The target was a bacterial ribulose-phosphate 3-epimerase, an enzyme of the pentose phosphate pathway. The site was a patch of helices and loops, with hydrophobic side chains bordered by charged ones.

Target sequence: MAGKISPSMMCVDFRRLEESVRAMEQAGVEYLHFDIMDGHFVPNFTLGPDFISCVREMTNIPFDYHLMVERPELLLSVFDIRKGDIVTVHQEASIHLQRTLQQIRDMGARPSVALNPATPVYALDEVMDDLELVLIMTVNPGFAGQKLVPSTIRKIAGLKERLRAGGHSHVEIEVDGNVSWDNAAKMRHAGADIFVAGTSSVFRKDEDIQALLAKFRSCIA

Starting minibinder, 67 residues: GWRAALSRALDEISEEYGPDDPYALLELYMLFLFAYRRRGMSVEEALARVRARGEEIAEERRRAARS

Folding the sequences together gives this model.
């Protein structure tokens, strides 16, 4: 199975938002990735519901919500979440993780949990039946441009084997953080399925995004 | 339509800041959406708000560059 691309919407040229969405749509990207930051879980603020609603009007590509927020269950109704979207909450922010994952499923979205680099995969052992995806953060959340945390490649591989051994091979592994050409290939080899692509690969100044997306596809084949 | 008008406005503003400030561009985009969709302003009124904020940012950068 070929790897899937979820381009980071924080990385687009907002002067050319609609053209960028069209180019990604023409390249056949599987998701559009939206980082939601609340200034509490991470020391930054980003994309709100009005911006997301604007992009929803431009395309039918499913959205990939990454909620880097303290009380994610309180925000599920704030966003235009639709059937087939990915909705990711952080394990570290989710006091009632199983209930929140069920709520996401009940909305018709794909329930997903993110793990920060330091959080072990066994933290998910009791919710594997409630998941469609796990997002492995390969950098700490909150800022762009960080170096890959090398142990997270081994974490991807360890999670893949744990999913296989537990009868959960249908659960997909998403990766986010310094997903360069070389890192994407390593992450793919380790078992990653969905790749959040940013400035390390597909969003480069003065370069054709469709050509960069085609190159990225070859790295994750 | 309004998307083309906003794109032109952001191009003009980015000439004053430099072409690579995505946070300023996102702030201005979201300001337009707030003015246009939430406050019900016309496209022209919303763009006037965006240009005014863009000029403030440009002035801040010119002052910082002189110090």
């Amino acid at each position: 199975m070929a790897g899937k691309i979820s381009p980071s919407m924080m990385c687009v040229d907002f002067r050319r938002l609609e053209e960028s969405v069209r180019a990604m749509e023409q390249a056949g990207v599987e998701y559009l990735h939206f980082d939601i930051m609340d200034g509490h879980f991470v020391p930054n603020f980003t994309l709100g519901p009005d911006f997301i609603s604007c992009v929803r009007e431009m395309t039918n590509i499913p959205f990939d919500y990454h909620l880097m927020v303290e009380r994610p269950e309180l925000l599920l109704s704030v966003f235009d979440i639709r059937k087939g979207d990915i909705v990711t909450v952080h394990q570290e922010a989710s006091i009632h993780l199983q209930r929140t994952l069920q709520q996401i499923r009940d909305m018709g979205a794909r329930p997903s949990v993110a793990l920060n680099p330091a959080t072990p995969v066994y933290a998910l052992d009791e919710v594997m039946d409630d998941l469609e995806l796990v997002l492995i953060m390969t950098v700490n959340p909150g800022f762009a441009g960080q170096k890959l945390v090398p142990s997270t490649i081994r974490k991807i591989a360890g999670l893949k084997e744990r999913l296989r051994a537990g009868g959960h091979s249908h659960v997909e592994i998403e990766v986010d953080g310094n997903v360069s050409w070389d890192n994407a290939a390593k992450m793919r080899h380790a078992g990653a399925d969905i790749f959040v692509a940013g400035t390390s690969s597909v969003f480069r100044k003065d370069e054709d995004i469709q050509a960069l997306l085609a190159k990225f596809r070859s790295c994750i084949a | 339509g309004w998307r083309a008008a906003l794109s032109r406005a952001l191009d003009e503003i980015s000439e004053e800041y430099g072409p690579d400030d995505p946070y300023a561009l996102l702030e201005l985009y979201m300001l337009f959406l707030f003015a246009y969709r939430r406050r019900g302003m016309s496209v022209e009124e919303a763009l006037a708000r965006v240009r005014a904020r863009g000029e403030e940012i440009a002035e801040e950068r010119r002052r910082a560059a002189r110090s």

The site drew on target residues M10 to E18 and parts of the stretch from N44 to M58. All structures and outcomes here were computed rather than measured, so real binding may differ. Each variant was made from the running best and compared with it.

## Variant 1: L33F

Binder L33, in helix 2, only grazed target D50, F51 and C54. With phenylalanine there, the design was predicted to bind far worse. No reliable binding mode emerged, perhaps because the rigid ring needed more room than the leucine had occupied.

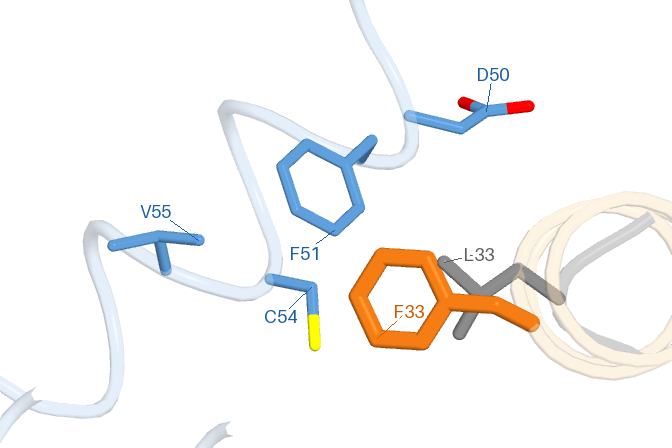
L33F laid onto the earlier pose, with the old side chain gray, the new one orange, and target D50, F51, C54 and V55 blue. Here and below, any dashes link polar atoms that lie close in one sampled model; the text counts only contacts that most of the models share.

## Variant 2: L10P

In binder helix 1, L10 rested against target R15. Proline was predicted to impair binding severely, leaving the binder's placement uncertain. Because proline lacks the backbone NH needed for helical hydrogen bonding, it probably distorted the helix.

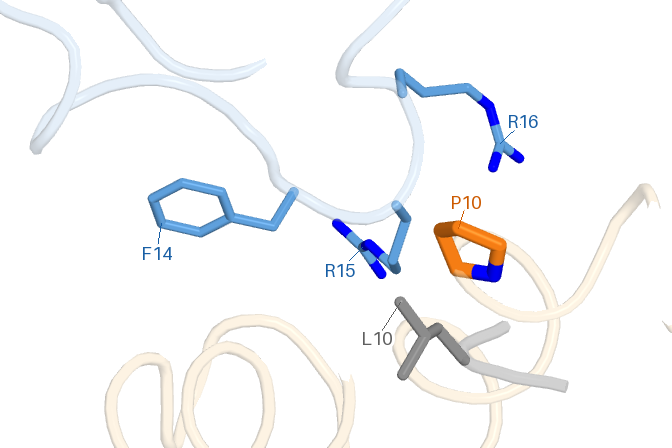
L10P overlaid on the earlier pose beside target F14, R15 and R16.

## Variant 3: M30L

Leucine replaced binder M30, which lightly brushed target G48. Predicted binding was much worse, and there was no dependable complex to inspect. Both residues are hydrophobic, so shape may have mattered: leucine's branch could be awkward where a slender methionine fitted.

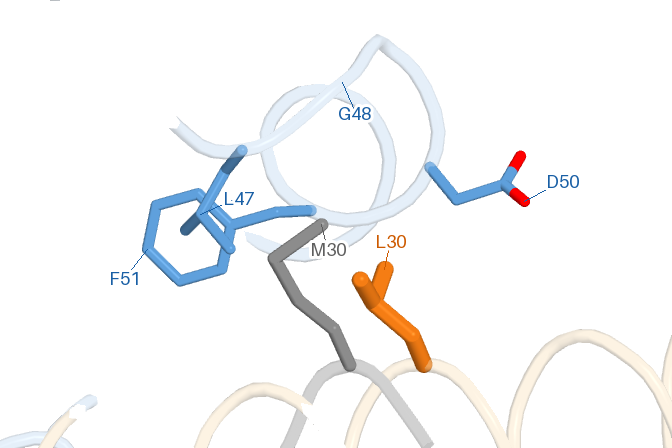
M30L near target L47, G48, D50 and F51.

## Variant 4: R37F

Binder R37 formed a salt bridge from helix 2 to target E57. The phenylalanine variant was predicted to bind far worse and could not be positioned with confidence. A likely cause was the exchange of a complementary charge for a nonpolar ring beside a carboxylate.

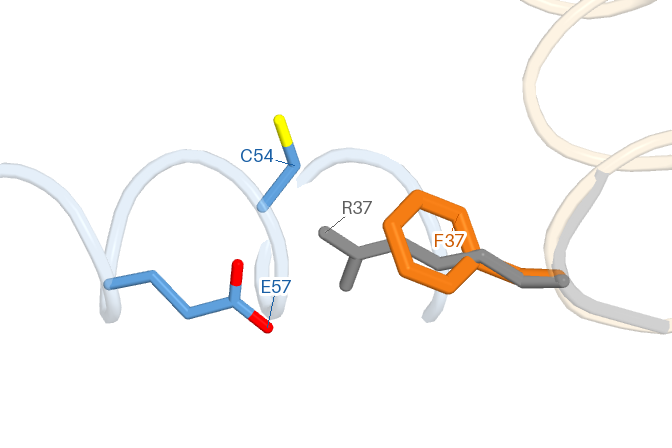
R37F superimposed on the earlier pose, with target C54 and E57.

## Variant 5: L10A/D11L/L33P

Binder L10 lay against target R15, binder D11 paired with target R16, and binder L33 skimmed target D50, F51 and C54. Replacing all three was predicted to impair binding greatly. The resulting complex was uncertain. Proline within helix 2 was an obvious suspect, but its effect could not be separated from the loss of bulk and charge in helix 1.

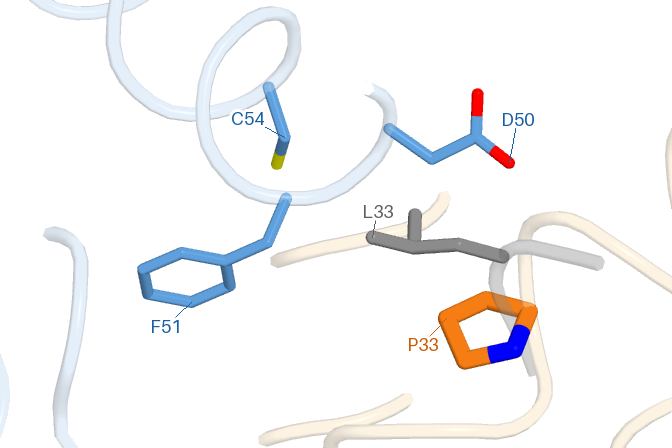
L33P laid onto the earlier pose near target D50, F51 and C54.

## Variant 6: R3Q/L6Y/S14D

On the binder, R3 made salt bridges to target E18 and E57 and touched target M58. Binder L6 had no consistent partner, while S14 leaned on and hydrogen-bonded to target R15. The combination was predicted to bind much worse, with no convincing arrangement. Lost salt bridges or crowding by tyrosine might have contributed, though no replacement was isolated.

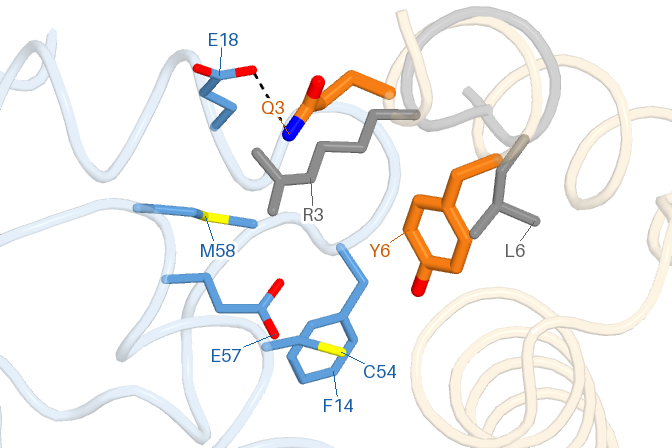
R3Q and L6Y with target F14, E18, C54, E57 and M58.

## Variant 7: P19D/L25V/L33Y

Binder P19 sat in a loop without lasting target contact. Binder L25 pressed against target F14 and R15, and binder L33 just reached target D50, F51 and C54. Together, the replacements were predicted to impair binding heavily, and no trustworthy complex resulted. Valine's shorter reach, tyrosine's bulk and a looser loop were all possible causes.

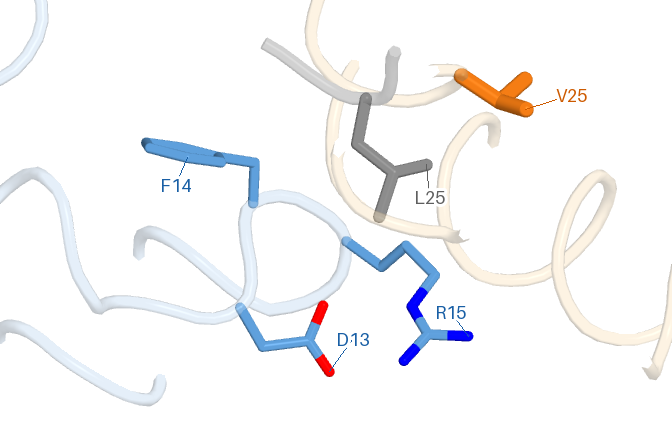
L25V overlaid on the earlier pose beside target D13, F14 and R15.

## Variant 8: P22S

Early in binder helix 2, P22 made only glancing contact with target F14. Serine was predicted to improve binding, and P22S was carried forward. The new residue hydrogen-bonded to the backbone of target M10 and V12. Unlike proline, serine can donate hydrogen bonds, which probably helped anchor this end of the helix.

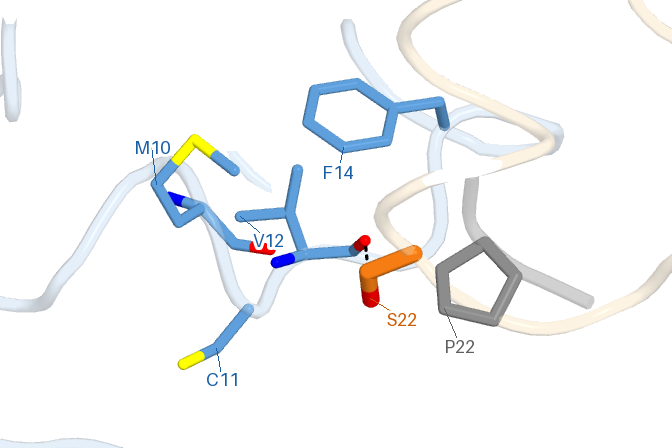
P22S with target M10, C11, V12 and F14.

## Variant 9: S14L

In the running best, binder S14 hydrogen-bonded to target R15. The leucine variant was predicted to bind worse and was dropped. Leucine lay against R15 without that bond, and binder D11 gained a salt bridge to the same arginine, while binder L33 and R38 lost their packing against target D50. The gains apparently did not offset the losses.

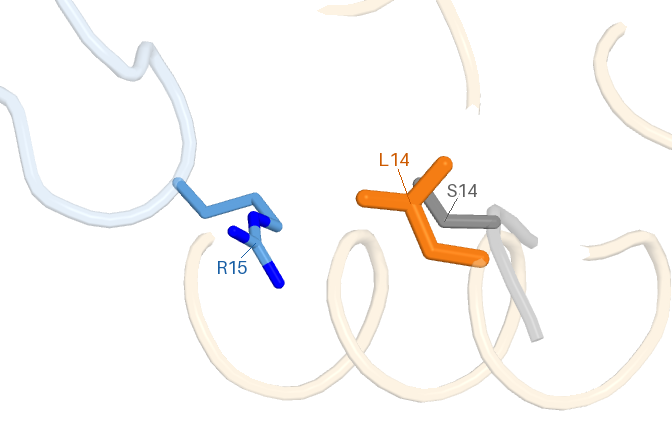
S14L beside target R15.

## Variant 10: E15P

Binder E15, in helix 1, had no persistent contact with the target. With proline, the design was predicted to bind about equally well, and the running best stayed unchanged.

The backbones of binder P15 and S14 now hydrogen-bonded to target R15, which also paired with binder D11, and binder Y17 met target D13. However, the original S14 hydrogen bond disappeared, as did the packing of binder Y29 on target F14 and binder L33 on target D50. These changes may have cancelled out, with proline tolerated because it sat near the helix's end.

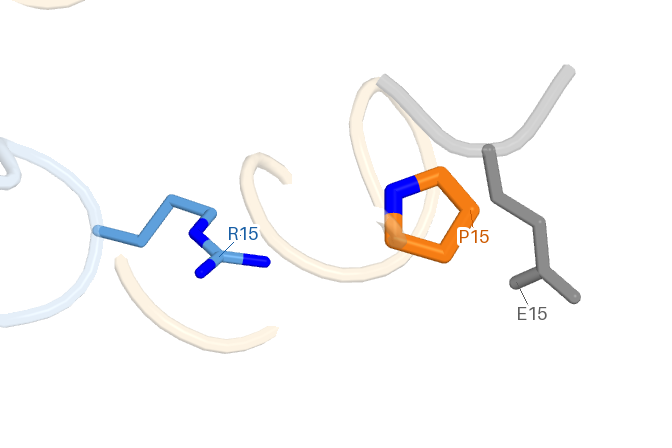
E15P next to target R15.

## Variant 11: L25E

Glutamate replaced binder L25, which nestled against target F14 and R15. Much worse binding was predicted, without a credible bound arrangement. Although glutamate could in principle pair with the arginine, this position seemed to need a nonpolar surface against the phenylalanine ring.

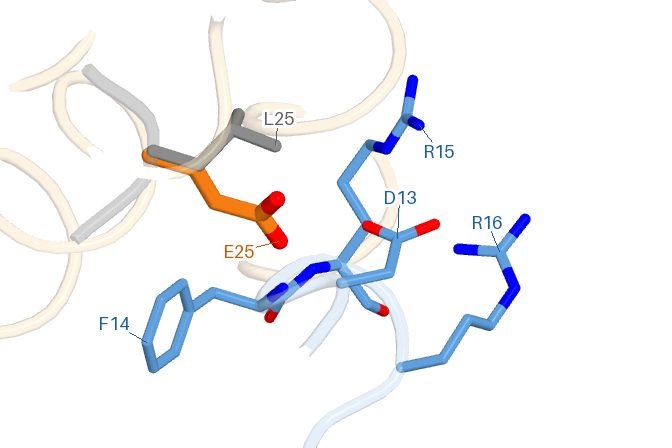
L25E superimposed on the earlier pose, with target D13, F14, R15 and R16.

## Variant 12: R3K

Binder R3 bridged to target E18 and E57 and rested on target M58. The lysine variant was predicted to bind better and became the running best.

K3 kept the salt bridge to target E18 and packed against it, but gave up the other partners. Binder S22 gained packing against target F14, while binder L33 lost it with target D50. Retaining the positive charge probably made lysine acceptable, but the contacts did not clearly explain the improvement.

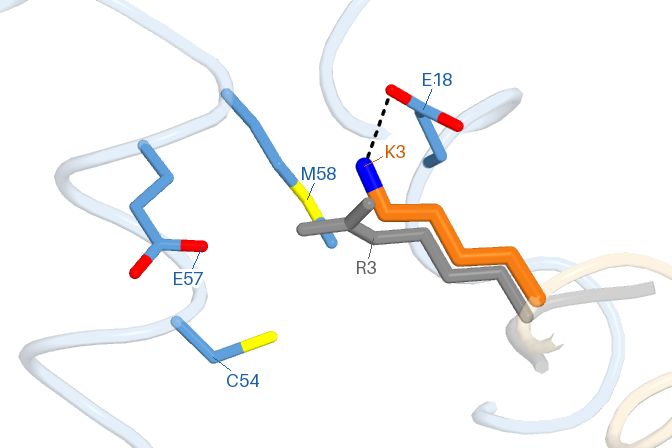
R3K with target E18, C54, E57 and M58.

## Variant 13: R62A

Binder R62 lay in helix 3 and had no regular partner on the target. Alanine was predicted to impair binding sharply, leaving the complex poorly defined. Interface contacts did not explain this; the arginine may have supported the binder's own fold.

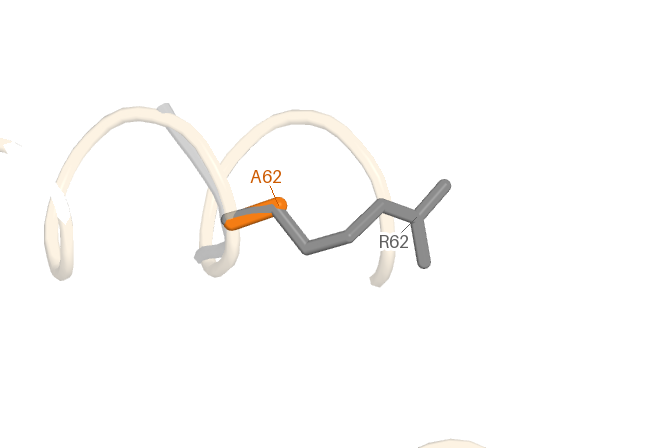
R62A laid onto the earlier pose, with no target residue close enough to draw.

## Variant 14: L33P

Proline was introduced alone at binder L33, which by now packed against target C54. This variant was predicted to bind far worse, and its placement was unreliable. The replacement was thus damaging without the accompanying changes of variant 5, probably because it disrupted the middle of helix 2.

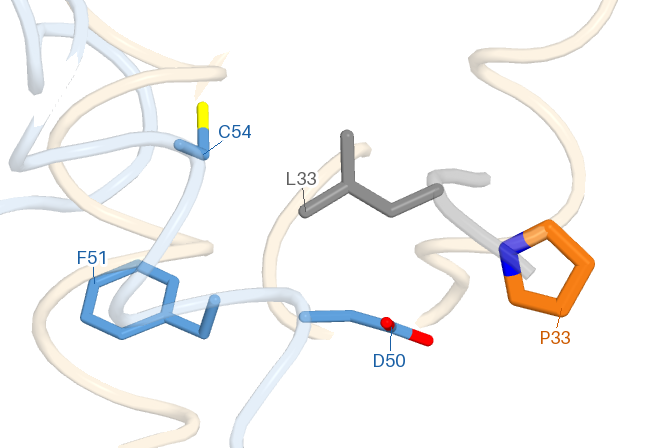
L33P overlaid on the earlier pose beside target D50, F51 and C54.

## Variant 15: L25A/L26F/Y29F

All three original binder residues touched target F14. In addition, L25 met target R15, L26 met target M10, L47 and F51, and Y29 met target L17 and F51. Predicted binding became much worse, with no well-defined complex. Reshaping this hydrophobic cluster likely spoiled its fit, although the variant could not show which replacement mattered.

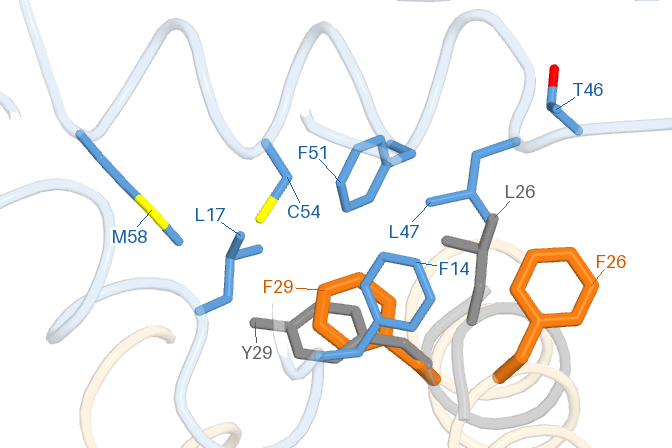
L26F and Y29F among target F14, L17, T46, L47, F51, C54 and M58.

## Variant 16: K3R/M30Q/L31V

Binder K3 packed and paired with target E18, binder M30 now rested on target F51, and binder L31 had no stable target contact. The set was predicted to improve binding, and all three replacements were kept.

The restored R3 formed a salt bridge with target E57. Binder Q30 preserved the F51 contact and added a hydrogen bond to the backbone of target G48, while binder L33 regained packing against target D50. V31 remained without a steady partner. Glutamine plausibly helped by combining methionine-like reach with a polar tip, but it was never tested alone.

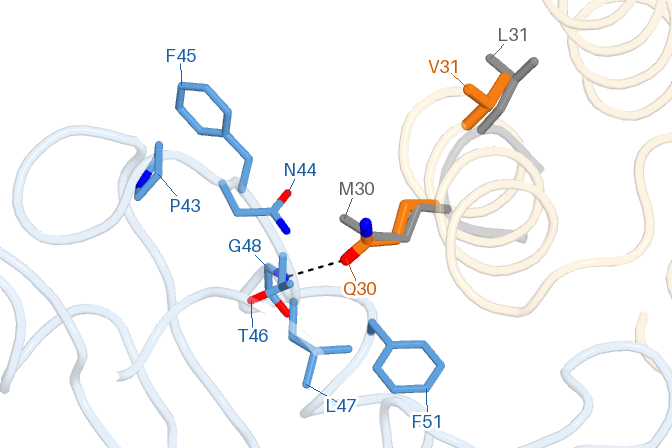
M30Q and L31V beside target P43 through G48 and F51.

## Variant 17: Y29F

This replacement removed only the hydroxyl of binder Y29, which sat against target F14, L17 and F51. It was predicted to impair binding greatly. Phenylalanine kept the L17 and F51 contacts, but neither it nor binder S22 still packed against target F14. The hydroxyl may have helped position the ring, although it showed no hydrogen bond to the target.

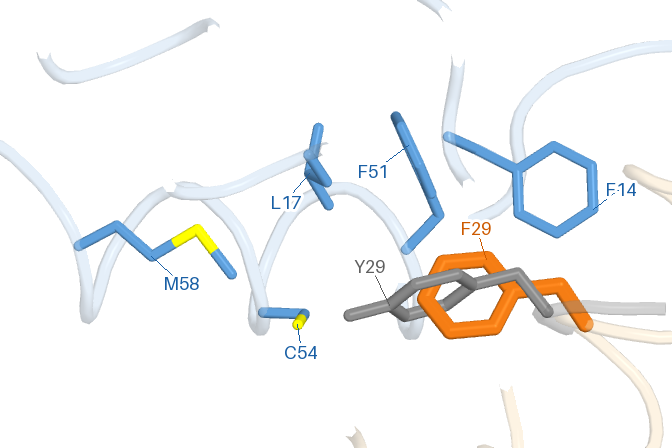
Y29F with target F14, L17, F51, C54 and M58.

## The overall best and what the predictions favored

Variant 16 was the overall best and was predicted to bind far better than the start, with a confidently modelled interface. Since position 3 had returned to arginine, its net changes were P22S/M30Q/L31V.

Final sequence: GWRAALSRALDEISEEYGPDDSYALLELYQVFLFAYRRRGMSVEEALARVRARGEEIAEERRRAARS

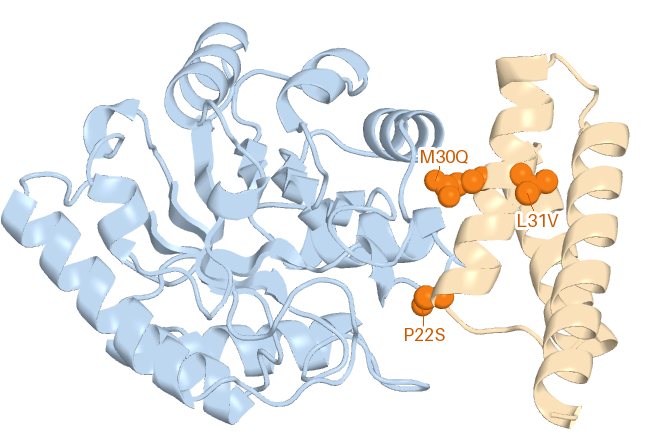
The final complex, with the target pale blue, the binder pale orange, and side chains that differ from the start as orange spheres.

The predictions favored a hydrophobic face on binder helix 2, where Y23, L25, L26, Y29 and L33 covered target M10, F14, L17, L47, F51 and C54. Tyrosine was strongly preferred to phenylalanine at binder position 29, and every variant that replaced leucine at 25 or 33 fared far worse. Beside that face, the predictions favored polar side chains able to reach the target's backbone: serine at 22 and, less certainly, glutamine at 30.

Around the edge, the favored design matched the target's charges, with binder D11 against target R16, binder R3 and R37 against target E57, and binder R38 against target D50. Lysine also served at position 3. Binder S7, L10 and S14 held target R15 through hydrogen bonds and packing.

The predictions argued against mid-helix prolines at binder positions 10 and 33, phenylalanine at 33 or 37, a negative charge at 25, and leucine at 14 or 30. They also favored keeping binder R62, even though it lay away from the interface.